Engineer: The surface this nanobody covers is a patch of helices and loops on a histidine phosphatase family protein from Gammaproteobacteria.

The target is: MRTLLLMRHAKSDWAQGGASDIERLLNERGKKAAVRMGQWLVQQQLYPAVVVCSIANRTRETLSGLRRHLNINAEQIHFEQRAYLADVQMLLQLIAEQSESSDQQHPVLLIAHNPGLEALLVYLCGTEIPLSASGKLVPSATIAQIQLPDSWYDLRRGCGSLQCIVRPGELDRD

The starting binder is: QVQLQESGGGLVQAGGSLRLSCAASGSISDDDFAGWYRQAPGKQREFVAISIGESTLYAGSVKGRFTISRDNAKNTVYLQMNSLEPEDTAVYYCNVLKGITQYWGQGTQVTVSA

Predicted starting complex, target first:
Amino acid sequence: MRTLLLMRHAKSDWAQGGASDIERLLNERGKKAAVRMGQWLVQQQLYPAVVVCSIANRTRETLSGLRRHLNINAEQIHFEQRAYLADVQMLLQLIAEQSESSDQQHPVLLIAHNPGLEALLVYLCGTEIPLSASGKLVPSATIAQIQLPDSWYDLRRGCGSLQCIVRPGELDRD
Amino acid sequence: QVQLQESGGGLVQAGGSLRLSCAASGSISDDDFAGWYRQAPGKQREFVAISIGESTLYAGSVKGRFTISRDNAKNTVYLQMNSLEPEDTAVYYCNVLKGITQYWGQGTQVTVSA
Repeated sequence: MRTLLLMRHAKSDWAQGGASDIERLLNERGKKAAVRMGQWLVQQQLYPAVVVCSIANRTRETLSGLRRHLNINAEQIHFEQRAYLADVQMLLQLIAEQSESSDQQHPVLLIAHNPGLEALLVYLCGTEIPLSASGKLVPSATIAQIQLPDSWYDLRRGCGSLQCIVRPGELDRD
Repeated sequence: QVQLQESGGGLVQAGGSLRLSCAASGSISDDDFAGWYRQAPGKQREFVAISIGESTLYAGSVKGRFTISRDNAKNTVYLQMNSLEPEDTAVYYCNVLKGITQYWGQGTQVTVSA
């Protein structure tokens, strides 16, 4: 069994004039959330061996926040244009490219966007997924931890076991 | 190649009902994911309802008020929206995942006045 971590980028800033969608940056709350989720990954001893990250500024900044507490080397990071606003088919392809390694390169962390991430989560894990307190599936900065078969070459619908799904707002309720 | 066309949107007063339809140009089977998403002005597209086989999943904000259904013989997906509130105002998009290929409609506007 291999671990996949799905992460939606943290909350973006709309205030900067002239910026295209791909250039939008995290807002203050998003930056704090990204750092908090990195702390959570350390607490859970979930250390990504490989990161597949969309090329959008908001996904790059989310990764930067995670790296405040996680030691992730540049060689472990793959910035992927194909992950930018990717649908399920492209996300599955990117995951498949991390298939079968003698070195067991997991967990794999995929940082990308909705609605593709939400659809991928339901594709892998079905509909028995706890919603956030506000009734959302994958709000900004959410991490889903999924156990998958060893081979990611042809992941079938429902093959994943959701181990947990956590949102930054849920961590702040203590 | 599947084309999706939403219909049934419009202007309605709070407390009212609308039924959205999504007609597909190709077959939809029970194994296909079918869903409704919405996007309000200035917000990102969010899930509303998802149907796979006999299972359904609803966003918390619409649970108990909205019902997704489908008629695979007619290649149509429906969203029955009851007890509409102004915060339900958005463009509603149909989504079908056939195998691993996603298809989206062009959207239909729903406006709920106070």

Numbering runs sequentially along each chain. What touches what?

Analyst: The binder's CDR3 lies against target V88, Q89, L92 and Y123, CDR1 meets target V122 and R157, and CDR2 reaches target V122, T127 and L137. The framework also takes part. All structures and binding effects here are computed, not measured.

Engineer: Would D31→S in CDR1 with I52→L in CDR2 be a step backward?

Analyst: Yes, predicted binding worsens. S31 keeps the backbone hydrogen bond to target R157, and L52 packs against that arginine, where I52 only grazes it. Losing a negative charge near the arginine may hurt, but this candidate cannot separate the two mutations.

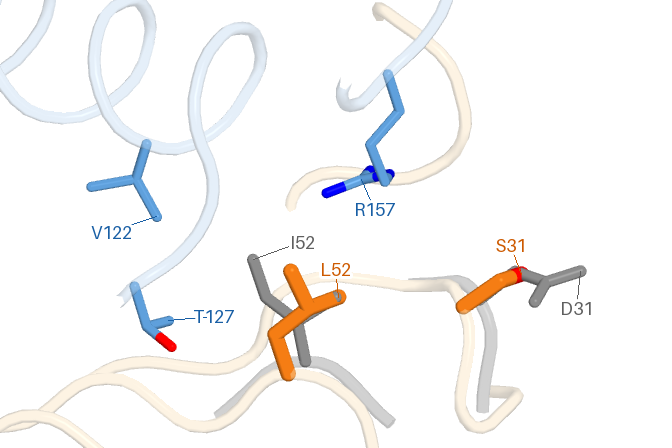
D31→S and I52→L near target V122, T127 and R157, with old side chains gray, new ones orange and target residues blue. Only one of the repeated predictions is pictured each time, with dashes for its possible hydrogen bonds; the description keeps to bonds found in a majority of the models.

Engineer: Should I expect I100→Q with Q102→R, both in CDR3, to leave binding intact or change it?

Analyst: Change it, much for the worse, in the prediction. No reliable binding arrangement emerges. I100 normally packs against target Q89, L92 and Y123, with a backbone hydrogen bond to Q89. Binder Q102 rests on target D87 and V88 and hydrogen-bonds to the V88 backbone. Either replacement could disrupt this stretch.

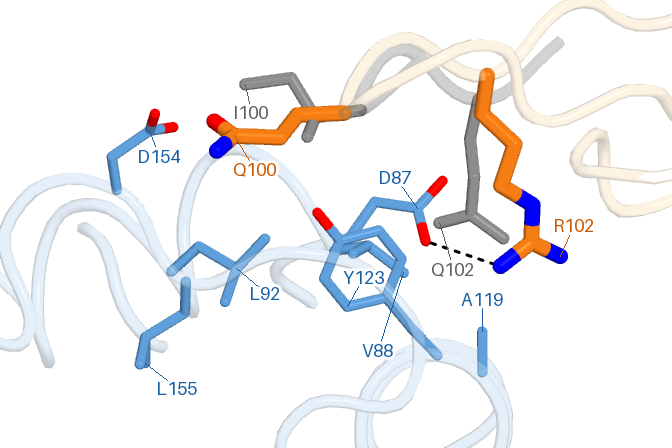
I100→Q and Q102→R beside target D87, V88, L92 and Y123.

Engineer: Is T56→P in CDR2 bad news for binding?

Analyst: Neither good nor bad, as modelled. Both residues only brush target T127. Binder S55 trades packing on that threonine for a backbone hydrogen bond, and binder D31 gains a salt bridge to target R157, without net benefit.

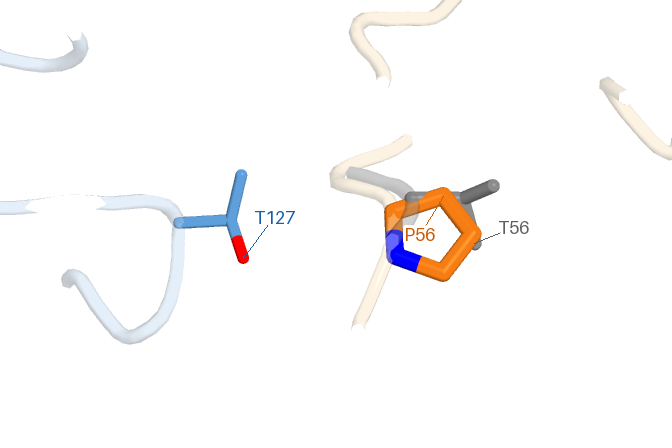
T56→P beside target T127.

Engineer: Sort G99→S in CDR3 into a bin: stronger binder, weaker binder or no change.

Analyst: No real change is predicted. Glycine skims target Y123 and R157, and serine skims only Y123, so little seems to be at stake.

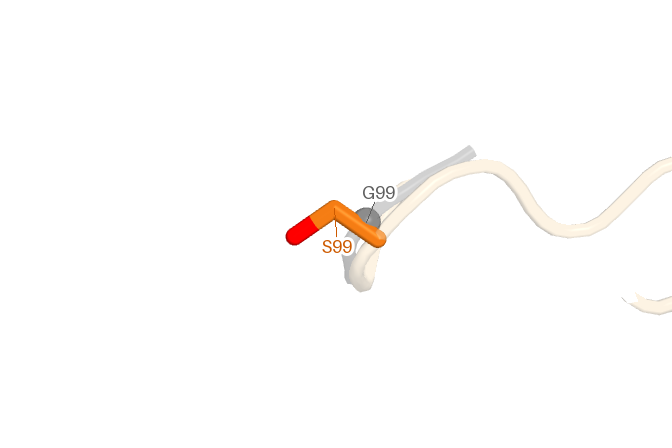
G99→S, with no target residue close enough to be drawn.

Engineer: Give a verdict on D32→G in CDR1: tighter, looser or the same?

Analyst: About the same, by prediction. A faint contact with target R157 disappears, while binder F33 picks up target A119. This aspartate appears dispensable.

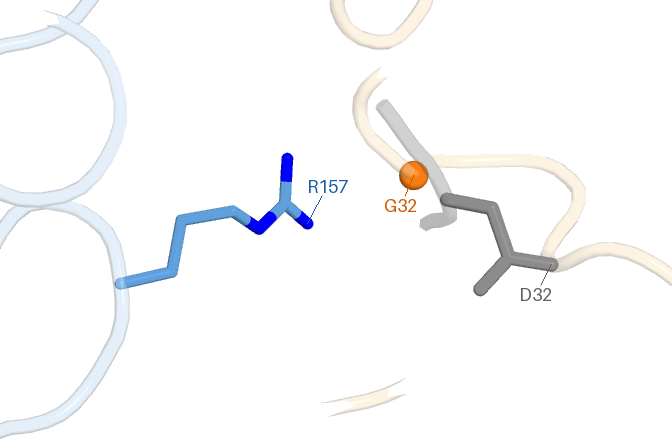
D32→G near target R157.

Engineer: Would I52→L with T56→N set the binder back?

Analyst: No, the predicted result is more like standing still. L52 again packs against target R157, and N56 loses its marginal touch on target T127. That points to D31→S as the earlier liability, though it never appears alone.

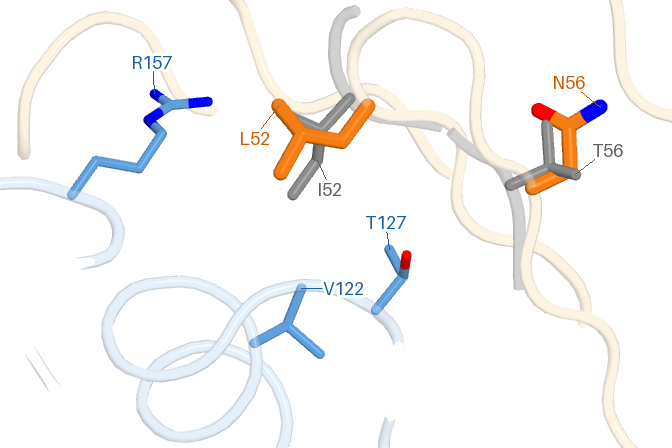
I52→L and T56→N near target V122, T127 and R157.

Engineer: Does Q102→N leave binding intact or change it?

Analyst: It makes predicted binding far worse, and the binder has no dependable placement. Asparagine keeps the amide but is one carbon shorter, so it probably cannot reproduce glutamine's packing and its hydrogen bond to the target V88 backbone.

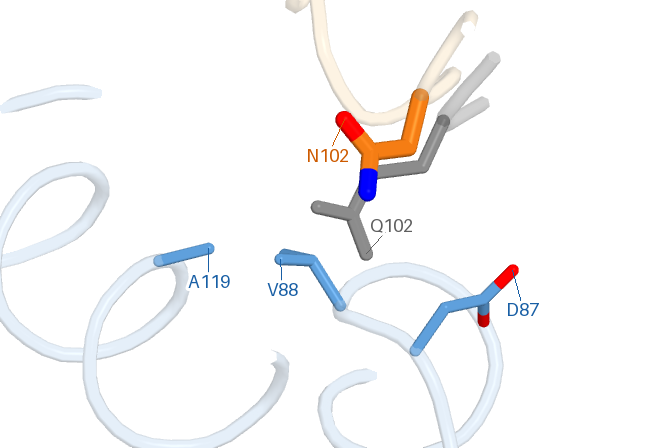
Q102→N beside target D87, V88 and A119.

Engineer: Is L57→A in CDR2 with Q102→D bad news?

Analyst: Yes, very bad news in the model, which cannot place the binder with confidence. Alanine removes most of a side chain that packs on target T127 and L137, while aspartate would bring a short, negative side chain near target D87. Either could be responsible.

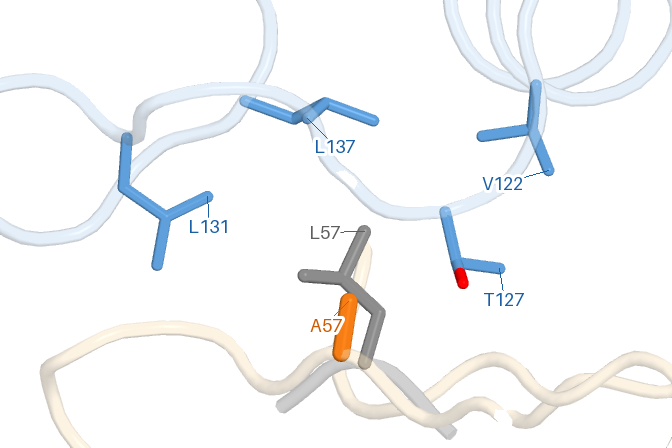
L57→A near target V122, T127, L131 and L137.

Engineer: Which bin for Q102→M: stronger, weaker or no change?

Analyst: Weaker, as predicted. Methionine keeps the packing on target D87 and V88 and adds A119, but cannot donate the hydrogen bond to the V88 backbone. Here, extra packing apparently fails to replace it.

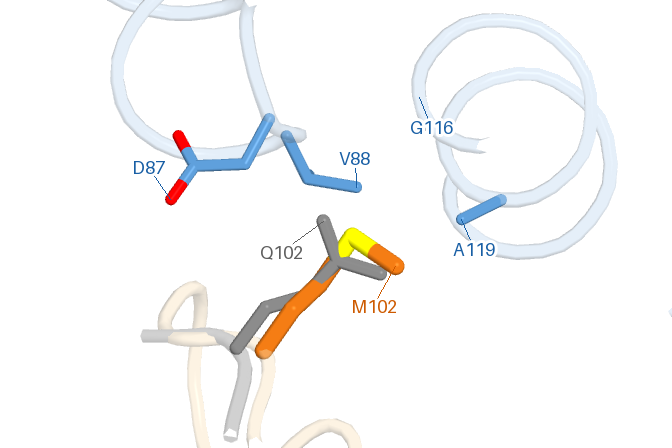
Q102→M beside target D87, V88, G116 and A119.

Engineer: And I100→W: tighter, looser or the same?

Analyst: Far looser in the prediction, with no trustworthy complex. Tryptophan is hydrophobic too, but its rigid double ring is probably too large for the space isoleucine fills among target Q89, L92 and Y123.

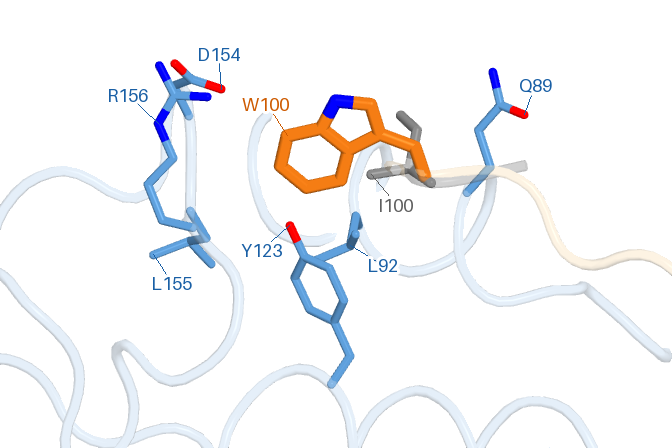
I100→W among target Q89, L92, Y123 and their neighbours.

Engineer: Would L97→A with I100→L, both in CDR3, be a step backward?

Analyst: Yes, modelled binding worsens. A97 loses leucine's packing on target V88 and Y123. L100 retains only target Y123, losing L92 and both kinds of contact with Q89. The loop seems to loosen, though neither mutation is isolated.

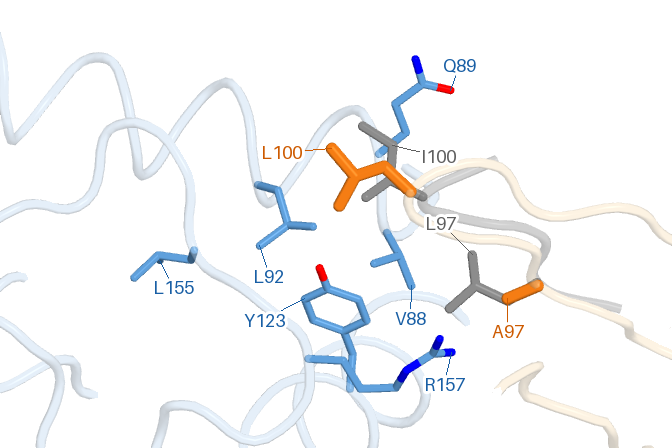
L97→A and I100→L near target V88, Q89, L92 and Y123.

Engineer: Should T101→I in CDR3 leave binding intact or change it?

Analyst: Change it, for the better, according to the prediction, and this candidate replaces the starting design as the running best. Threonine's hydrogen bond to target Q89 disappears, and isoleucine hardly touches that residue. The contacts do not explain the gain.

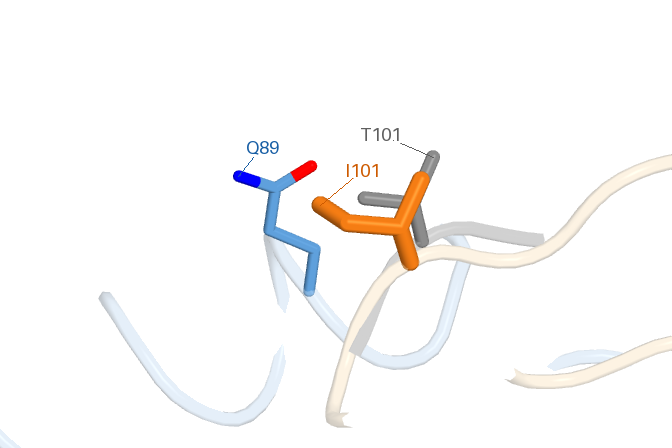
T101→I beside target Q89.

Engineer: On that background, is L57→H bad news?

Analyst: Yes, predicted binding is far worse, and the binder's position becomes uncertain. In the running best, leucine lies against target T127, L131 and L137. A flat, polar ring likely suits that largely oily patch poorly.

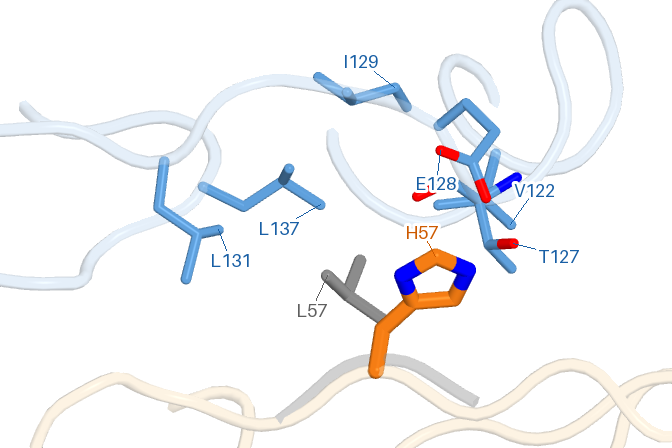
L57→H, laid onto the earlier design's pose, near target T127, I129, L131 and L137.

Engineer: Sort F33→Q in CDR1: stronger, weaker or no change?

Analyst: A much stronger binder is predicted, and it becomes the running best. Phenylalanine only packs against target A119 and V122. Glutamine keeps the V122 contact, hydrogen-bonds to the backbone of target A119 and Y123, and both packs against and hydrogen-bonds to target R157. Its amide can donate and accept hydrogen bonds, so it likely satisfies polar groups that the ring cannot.

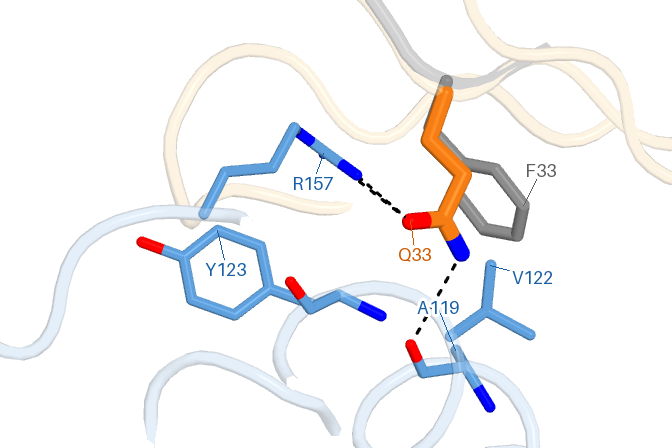
F33→Q among target A119, V122, Y123 and R157.

Engineer: What is the verdict on I52→F with I100→N?

Analyst: Much looser, as computed. Isoleucine at binder position 52 now packs on target V122, T127 and R157, and phenylalanine keeps only R157. N100 holds the backbone bond to target Q89 but packs only against L92. Binder Q33 also loses both hydrogen bonds to the target backbone, so the damage spreads beyond the mutated positions.

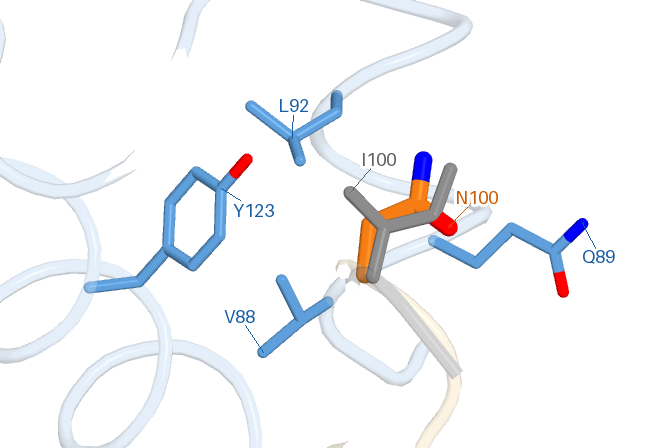
I100→N near target V88, Q89, L92 and Y123.

Engineer: Would T56→A with L57→I be a step backward?

Analyst: No, a predicted step forward, and both mutations enter the running best. A56, like threonine, just brushes target T127. I57 keeps target T127 and trades L137 for I129 and L131. Its branched shape may fit that patch better, but the credit belongs to the pair.

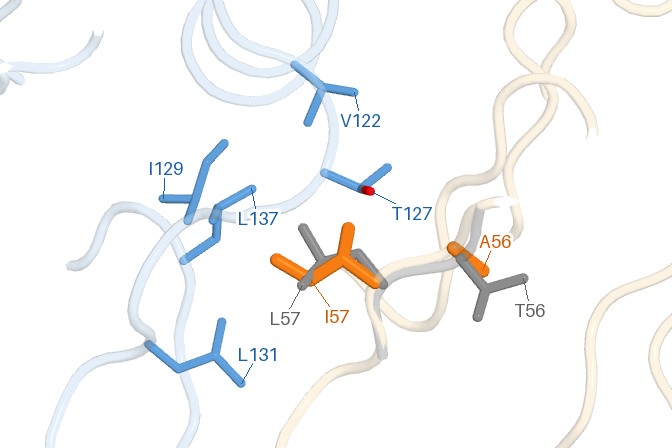
T56→A and L57→I near target T127, I129, L131 and L137.

Engineer: Does I57→A then leave binding intact or change it?

Analyst: It changes predicted binding for the worse. Alanine still meets target T127 but cannot reach I129 or L131, which suggests that covering those hydrophobic residues matters.

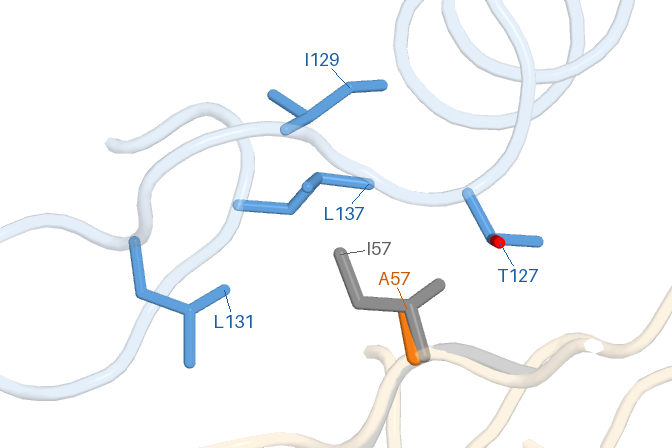
I57→A beside target T127, I129, L131 and L137.

Engineer: Is I100→L with Q102→M bad news?

Analyst: Neither good nor bad in the prediction, so the running best stays. This time L100 keeps all of isoleucine's contacts. M102 loses the hydrogen bond to target V88 but packs on target D87, V88, P115 and A119. Methionine alone hurts the starting design, so its cost seems to depend on the surrounding sequence.

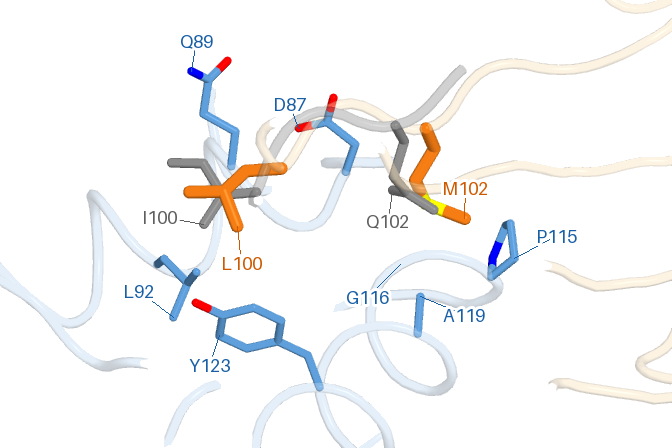
I100→L and Q102→M near target D87, Q89, L92, P115, A119 and Y123.

Engineer: Which design is best overall?

Analyst: The one carrying F33→Q, T56→A, L57→I and T101→I. It is predicted to bind far better than the start, with a confidently modelled interface.

Its sequence is: QVQLQESGGGLVQAGGSLRLSCAASGSISDDDQAGWYRQAPGKQREFVAISIGESAIYAGSVKGRFTISRDNAKNTVYLQMNSLEPEDTAVYYCNVLKGIIQYWGQGTQVTVSA

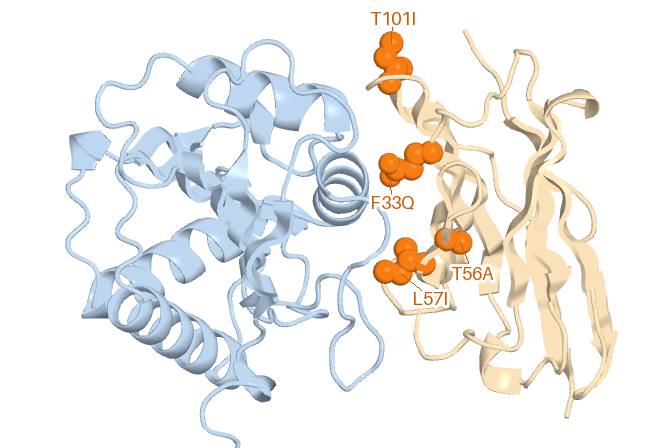
The final complex, with the target pale blue, the binder pale orange and side chains that differ from the start as orange spheres.

Engineer: So what does this target want from a binder?

Analyst: The predictions favor glutamine at binder position 33, bonding to target R157 and the backbone of A119 and Y123. They favor medium aliphatic side chains at binder 57, against target T127, I129 and L131, and at binder 100, against target Q89, L92 and Y123. Glutamine is the safest choice at binder 102, where it reaches the target V88 backbone. Isoleucine is preferred to threonine at binder 101, for unclear reasons, and binder L97 and D31 seem worth keeping, on evidence from paired mutations only.

Binder positions 32, 56 and 99 look tolerant. The framework contacts, binder Y37 and W104 on target P115, Q44 on target R8 and W14, F47 on target L137 and G60 on target G135, persist but go untested. The predictions argue against histidine or alanine at binder 57, tryptophan at 100 and asparagine at 102, and less directly against polar residues at 100 and charged ones at 102.